Fitting a minibinder to a response regulator receiver protein

A phenylalanine juts from a helix of the target, a response regulator receiver protein from Solibacter usitatus, with a leucine one turn away and a proline-containing loop nearby. A 68-residue minibinder began with its first and third helices laid across this patch. All structures and outcomes here were computed, so every statement about binding is a prediction rather than a measurement.

Target sequence: MTANSSILIVDDEPQIRNLLSFTLENAGYAVTTAANGRDAIAVLAEESFDLLLSDVMMPEMNGHQLAQWVASHHPETRTALMSGYDPGCRNCAYSPRCHLIAKPFQPRQVLAFVEEVLTAPMPS

Starting binder: SMRLKQRLWDLMGEIINKFKKGEKISQELIDEIEQLFKELAAMGPEGMTWEVPAHLEIFNIIMPKLNQ

Co-folded model of the target and the binder:
Amino acid sequence: MTANSSILIVDDEPQIRNLLSFTLENAGYAVTTAANGRDAIAVLAEESFDLLLSDVMMPEMNGHQLAQWVASHHPETRTALMSGYDPGCRNCAYSPRCHLIAKPFQPRQVLAFVEEVLTAPMPS
Amino acid sequence: SMRLKQRLWDLMGEIINKFKKGEKISQELIDEIEQLFKELAAMGPEGMTWEVPAHLEIFNIIMPKLNQ
Repeated sequence: MTANSSILIVDDEPQIRNLLSFTLENAGYAVTTAANGRDAIAVLAEESFDLLLSDVMMPEMNGHQLAQWVASHHPETRTALMSGYDPGCRNCAYSPRCHLIAKPFQPRQVLAFVEEVLTAPMPS
Repeated sequence: SMRLKQRLWDLMGEIINKFKKGEKISQELIDEIEQLFKELAAMGPEGMTWEVPAHLEIFNIIMPKLNQ
């Protein structure tokens, strides 16, 4: 577990991105944000991350599609999704390899979740 | 109460952004957000939905660091 782990946050609500980035940066993580899946893919072309933390409900490319893309192109990057209600999370073929945190959440819940995800064994 | 919660998001966003940039956070802004927390608490359970304690946690992280 490292305090300098890098996290890419993807959420289309700027105020949520701001809250999450502050929370995680204050805990010592290196945080980059993207507003959507397309921008996230562009960031991933230039930079590596230990964790993708993405909202599920996003227009055009949802979090499940993004996580599948990341698993194919950046298998060293762990994936986690933030989900309110989404039956697709339970039935997504990638869901067993992708960690889920329920919305709504408190900052300390996010911190505990991220630490757990980053310390879990990497799926092979 | 939705109007007050939107104002909470707006004011806390400003506080977070100024803090990250090292910009001064005015006492007027601090007083305004503290009053807003009091107003939301006074509304009881309707005012104390998830975003209020989440922002209070962040506020309590930021405020001590302003004195350093």

Each step mutated the binder and compared it with the parent sequence, the best design up to that point.

The first mutation, F19N, replaced a ring in the binder's first helix that rested against the target's Phe22. It ranked far worse. No reliable pose emerged, perhaps because a small polar amide is a poor partner for an aromatic ring.

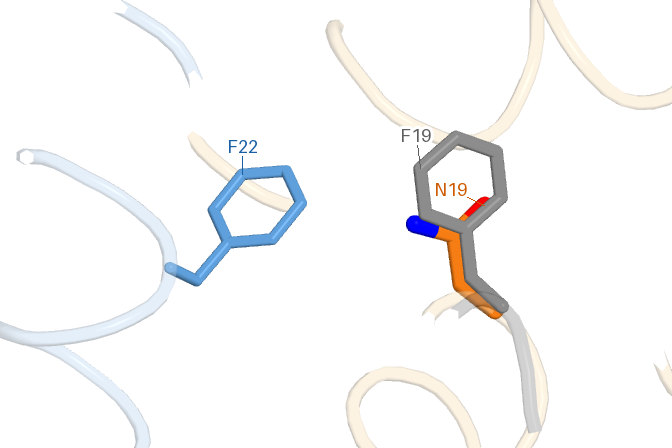
F19N beside the target's Phe22, with the old side chain gray, the new one orange and target residues blue. Each close-up shows one of several predicted models, with close polar atoms joined by dashes; the description keeps to bonds found in a majority of the models.

A54W changed a third-helix alanine that touched the target's Pro107 and made a backbone hydrogen bond to Gln106. It ranked better and became the parent sequence. The tryptophan reached the target's Leu19, Leu20, Thr23, Phe105, Gln106, Pro107 and Val110, hydrogen-bonding to Thr23. Filling this largely nonpolar hollow apparently outweighed losing the salt bridge from binder Glu57 to target Arg108.

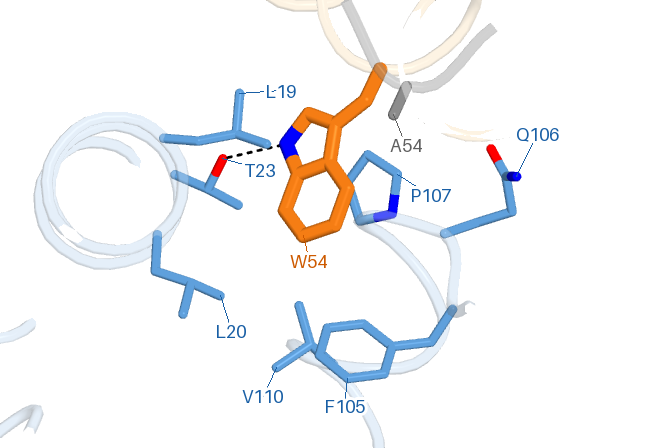
A54W with the target's Leu19, Leu20, Thr23, Phe105, Gln106, Pro107 and Val110.

W54F then swapped that tryptophan, which spanned the target's helix and loop, for a smaller ring. The predicted loss was large. Phenylalanine kept the target's Leu19 and residues 105 to 107 but missed Leu20, Thr23 and Val110, suggesting that the indole's reach and hydrogen-bonding NH mattered.

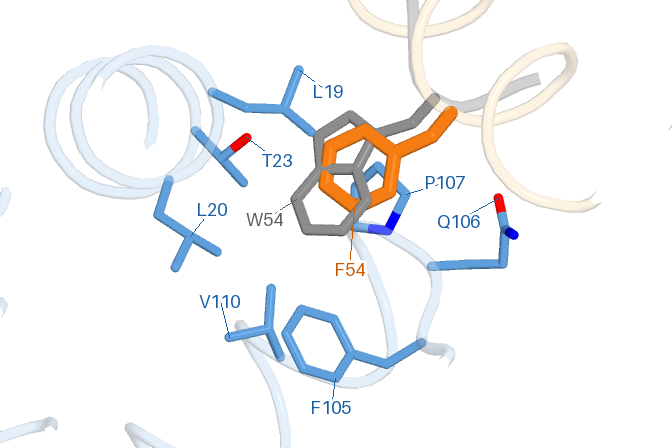
W54F amid the target's Leu19, Leu20, Thr23, Phe105, Gln106, Pro107 and Val110.

E57N and K65R came together in the third helix, where Glu57 lay against the target's Pro107 and Lys65 grazed its Asn26. The pair ranked lower. Asn57 still met Pro107 and Arg65 hydrogen-bonded to Asn26, while binder Lys20 slipped off target Phe22. Neither mutation could be singled out.

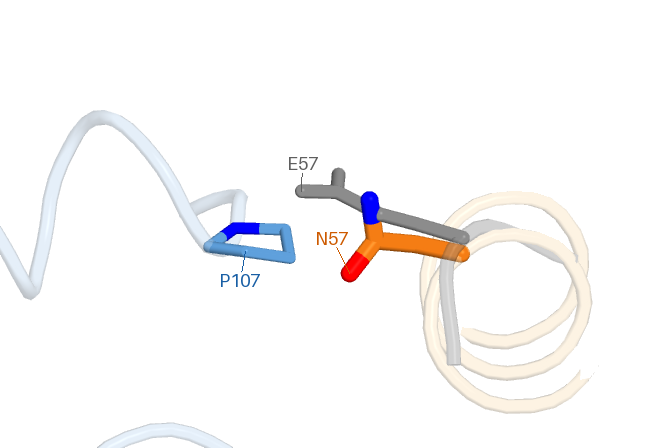
E57N next to the target's Pro107.

W50L with W54I replaced both third-helix tryptophans, the former touching the target's Leu19 and Pro104, the latter filling the hollow. The variant came out far behind in the prediction. It had no dependable pose, plausibly because the smaller aliphatic side chains covered too little surface.

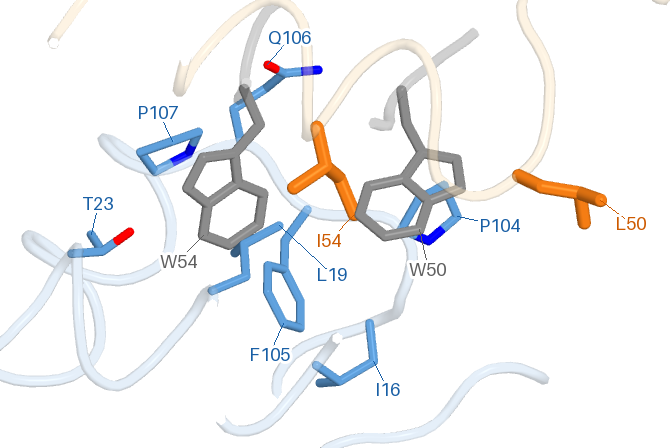
W54I and W50L with the target's Ile16, Leu19, Thr23 and residues 104 to 107.

H55F altered a third-helix histidine whose only partner was the target's Leu19. Predicted affinity decreased sharply. Phenylalanine touched the same leucine, so the contacts offered no explanation.

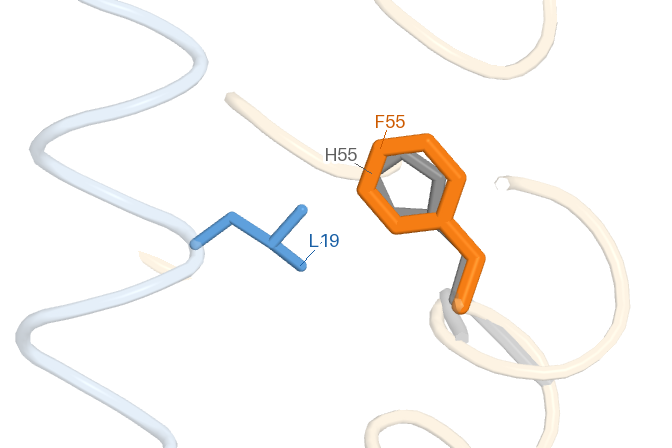
H55F beside the target's Leu19.

Q6R and W9F changed the first helix, where Gln6 brushed the target's Gln15 and Trp9 covered its Gln15, Ile16 and Leu19. This was a predicted gain, and both were carried forward. Arg6 found no steady partner, while Phe9 kept Gln15 and made a backbone hydrogen bond to target Asn18. Binder Trp50 left Leu19 and picked up the target's Lys103 and Phe105. The smaller ring may have let the binder resettle, though neither mutation was tested alone.

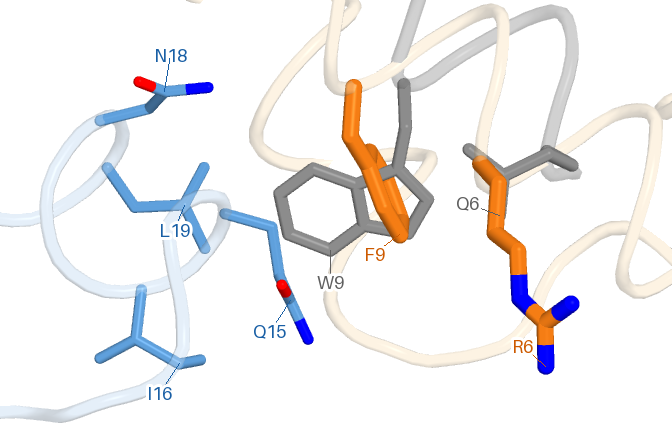
W9F and Q6R near the target's Gln15, Ile16, Asn18 and Leu19.

F19L returned to the binder ring lying against the target's Phe22. It ranked worse. Leucine made no lasting target contact, which, alongside the asparagine result, suggested that the position needed an aromatic ring's reach as well as nonpolar character.

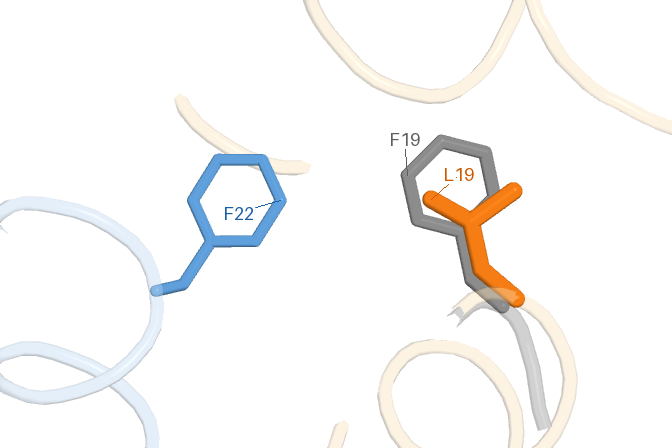
F19L and the target's Phe22.

M12N and I16K followed in the first helix, where Met12 skimmed the target's Asn18 and the binder's Ile16 touched Asn18 and Phe22. The design ranked much lower. Its placement became uncertain, possibly because polar and charged groups had replaced a nonpolar face.

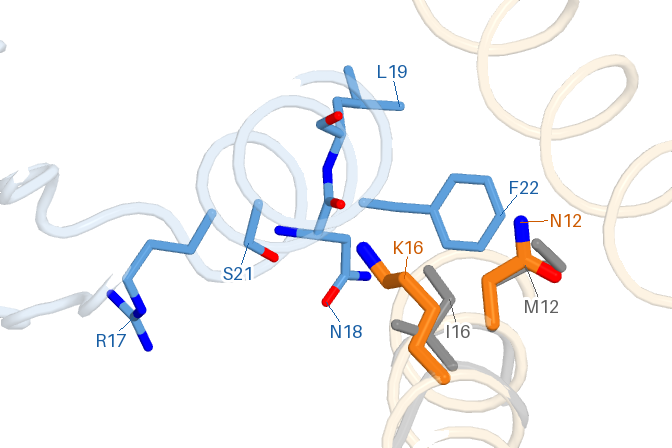
I16K and M12N, laid onto the earlier design's pose, with the target's Arg17, Asn18, Leu19, Ser21 and Phe22.

E57L replaced a glutamate that by now only grazed the target's Pro107. A large predicted loss followed. No convincing pose remained, something so faint a contact could not explain.

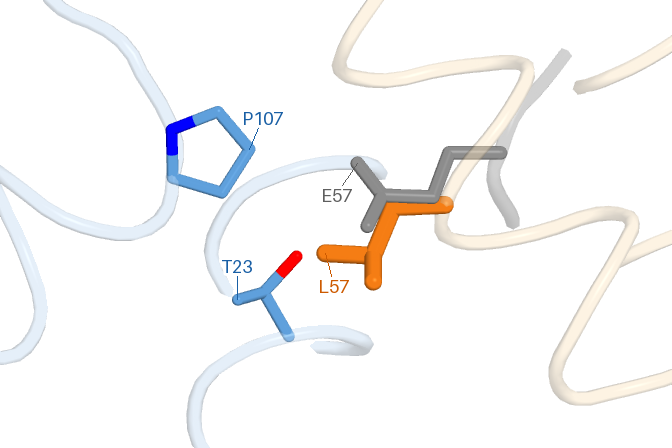
E57L near the target's Thr23 and Pro107.

I62L reshaped a third-helix side chain resting on the target's Phe22. It came out behind in the prediction. Leu62 still touched that ring, but binder Phe19 no longer did, so the different branching may have disturbed the cluster around it.

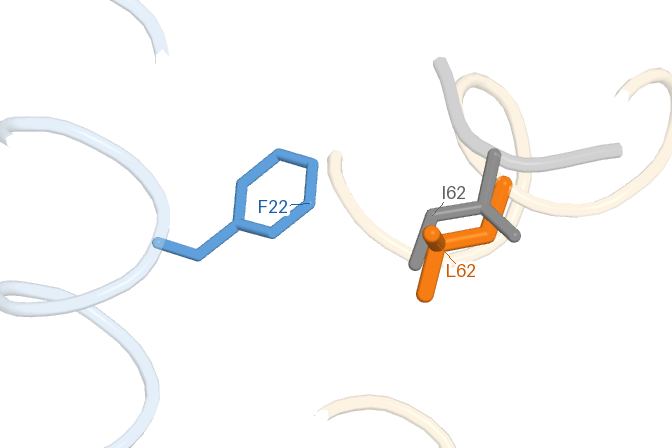
I62L against the target's Phe22.

H55F was then tried on the current parent sequence, in which His55 touched the target's Gln15, Asn18 and Leu19 and hydrogen-bonded to Asn18. This time predicted affinity increased, and the mutation was kept. Phe55 met the same residues without the hydrogen bond. Since only Q6R and W9F separated the two attempts, removing the bulky Trp9 may have opened this surface to a nonpolar ring.

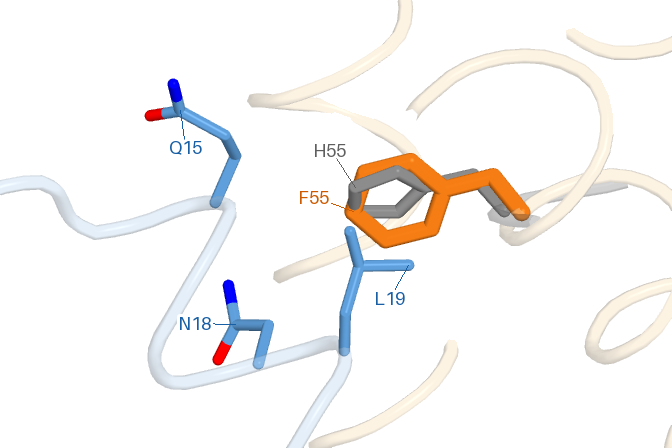
H55F with the target's Gln15, Asn18 and Leu19.

E51H changed a third-helix glutamate that lay on the target's Leu19. It ranked far lower. Histidine kept that contact and added the target's Ile16, but binder Trp50 lost the target's Lys103, Pro104 and Phe105. The new ring probably displaced its neighbor from the loop.

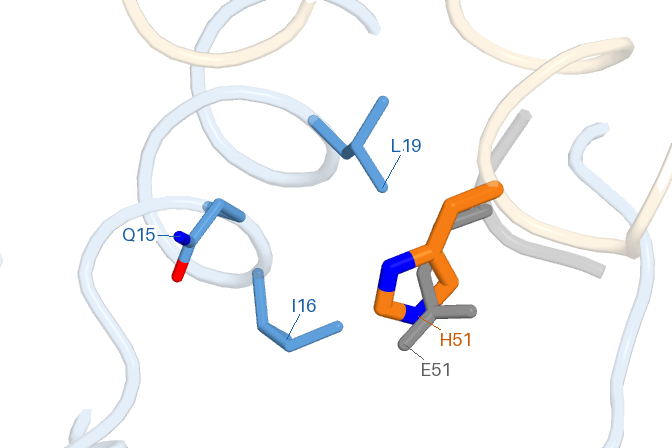
E51H by the target's Gln15, Ile16 and Leu19.

F9Y added a hydroxyl to the binder ring touching the target's Gln15. The ranking was essentially unchanged, and the parent sequence stayed. Tyrosine made the same contact, its hydroxyl apparently finding nothing useful to do.

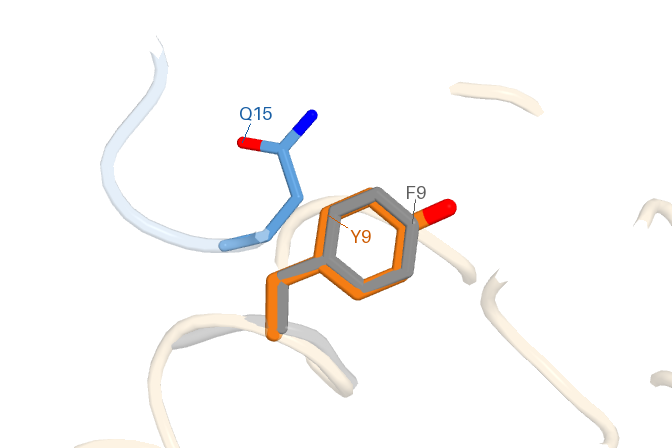
F9Y beside the target's Gln15.

I16S shrank the binder isoleucine that leaned on the target's Phe22. Predicted affinity decreased steeply. The model found no trustworthy pose, consistent with this position needing nonpolar bulk, as the variant carrying lysine had hinted.

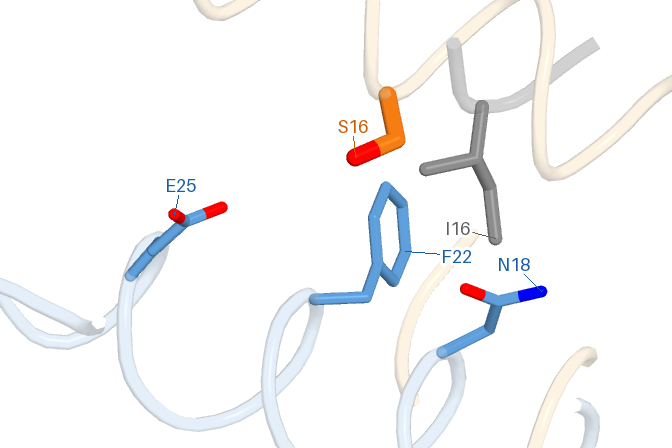
I16S with the target's Asn18, Phe22 and Glu25.

F9Y was next paired with E57P, changing the ring on the target's Gln15 and the glutamate at the fringe of its Pro107. The combination ranked much worse. No clear pose survived. Because F9Y alone had been neutral, proline was the likely cause, perhaps by disrupting the third helix.

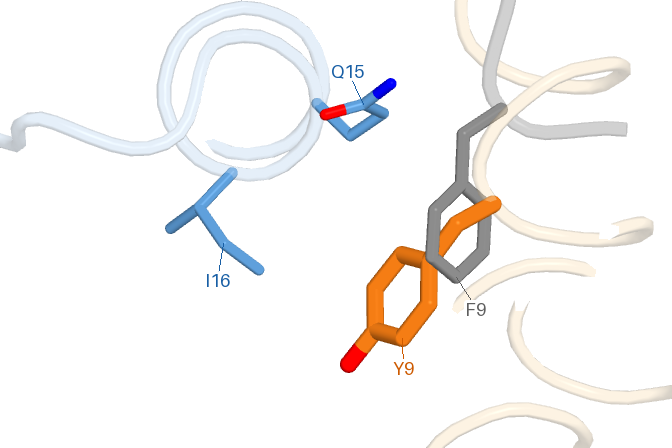
F9Y near the target's Gln15 and Ile16.

W50L and E51H replaced the tryptophan touching the target's Ile16, Lys103, Pro104 and Phe105, and the glutamate on its Leu19. They came out far behind in the prediction. His51 kept Leu19, but Leu50 had no stable contact. New hydrogen bonds from binder Lys20 and Lys65 to target Ser21 and Asn26 evidently did not compensate. E51H had fared badly alone, so the leucine's share was unclear.

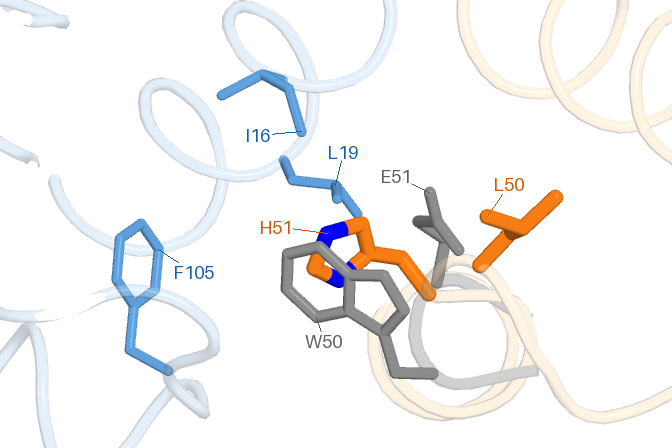
W50L and E51H, with the old binder laid onto the new pose, beside the target's Ile16, Leu19 and Phe105.

The best design carried Q6R, W9F, A54W and H55F. It ranked far better than the start, with a confidently predicted interface.

Final binder: SMRLKRRLFDLMGEIINKFKKGEKISQELIDEIEQLFKELAAMGPEGMTWEVPWFLEIFNIIMPKLNQ

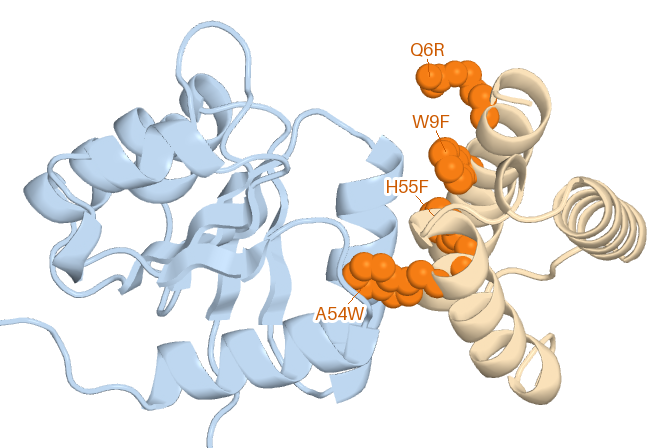
The final complex, with the target pale blue, the binder pale orange and side chains that differ from the start as orange spheres.

The predictions favor a tryptophan at binder position 54, filling the hollow between the target's Leu19, Leu20, Phe105, Pro107 and Val110 and hydrogen-bonding to Thr23. They also favor a nonpolar collar around the target's Phe22, built from binder Ile16, Phe19, Ile58, Ile61 and Ile62, with binder Lys20 pairing with target Glu25 at the edge. Binder Trp50 holds the target's 103 to 105 loop, and Glu51 is preferred to histidine beside it. Binder position 9 accepts phenylalanine or tyrosine, while phenylalanine at 55 was favored only with Arg6 and Phe9 in place.

The predictions argue against smaller side chains at binder position 54, polar ones at 16 or 19, and even conservative leucine swaps at 19 or 62. Binder Glu57 is also best left alone, since every variant replacing it ranked lower despite its modest contact with the target.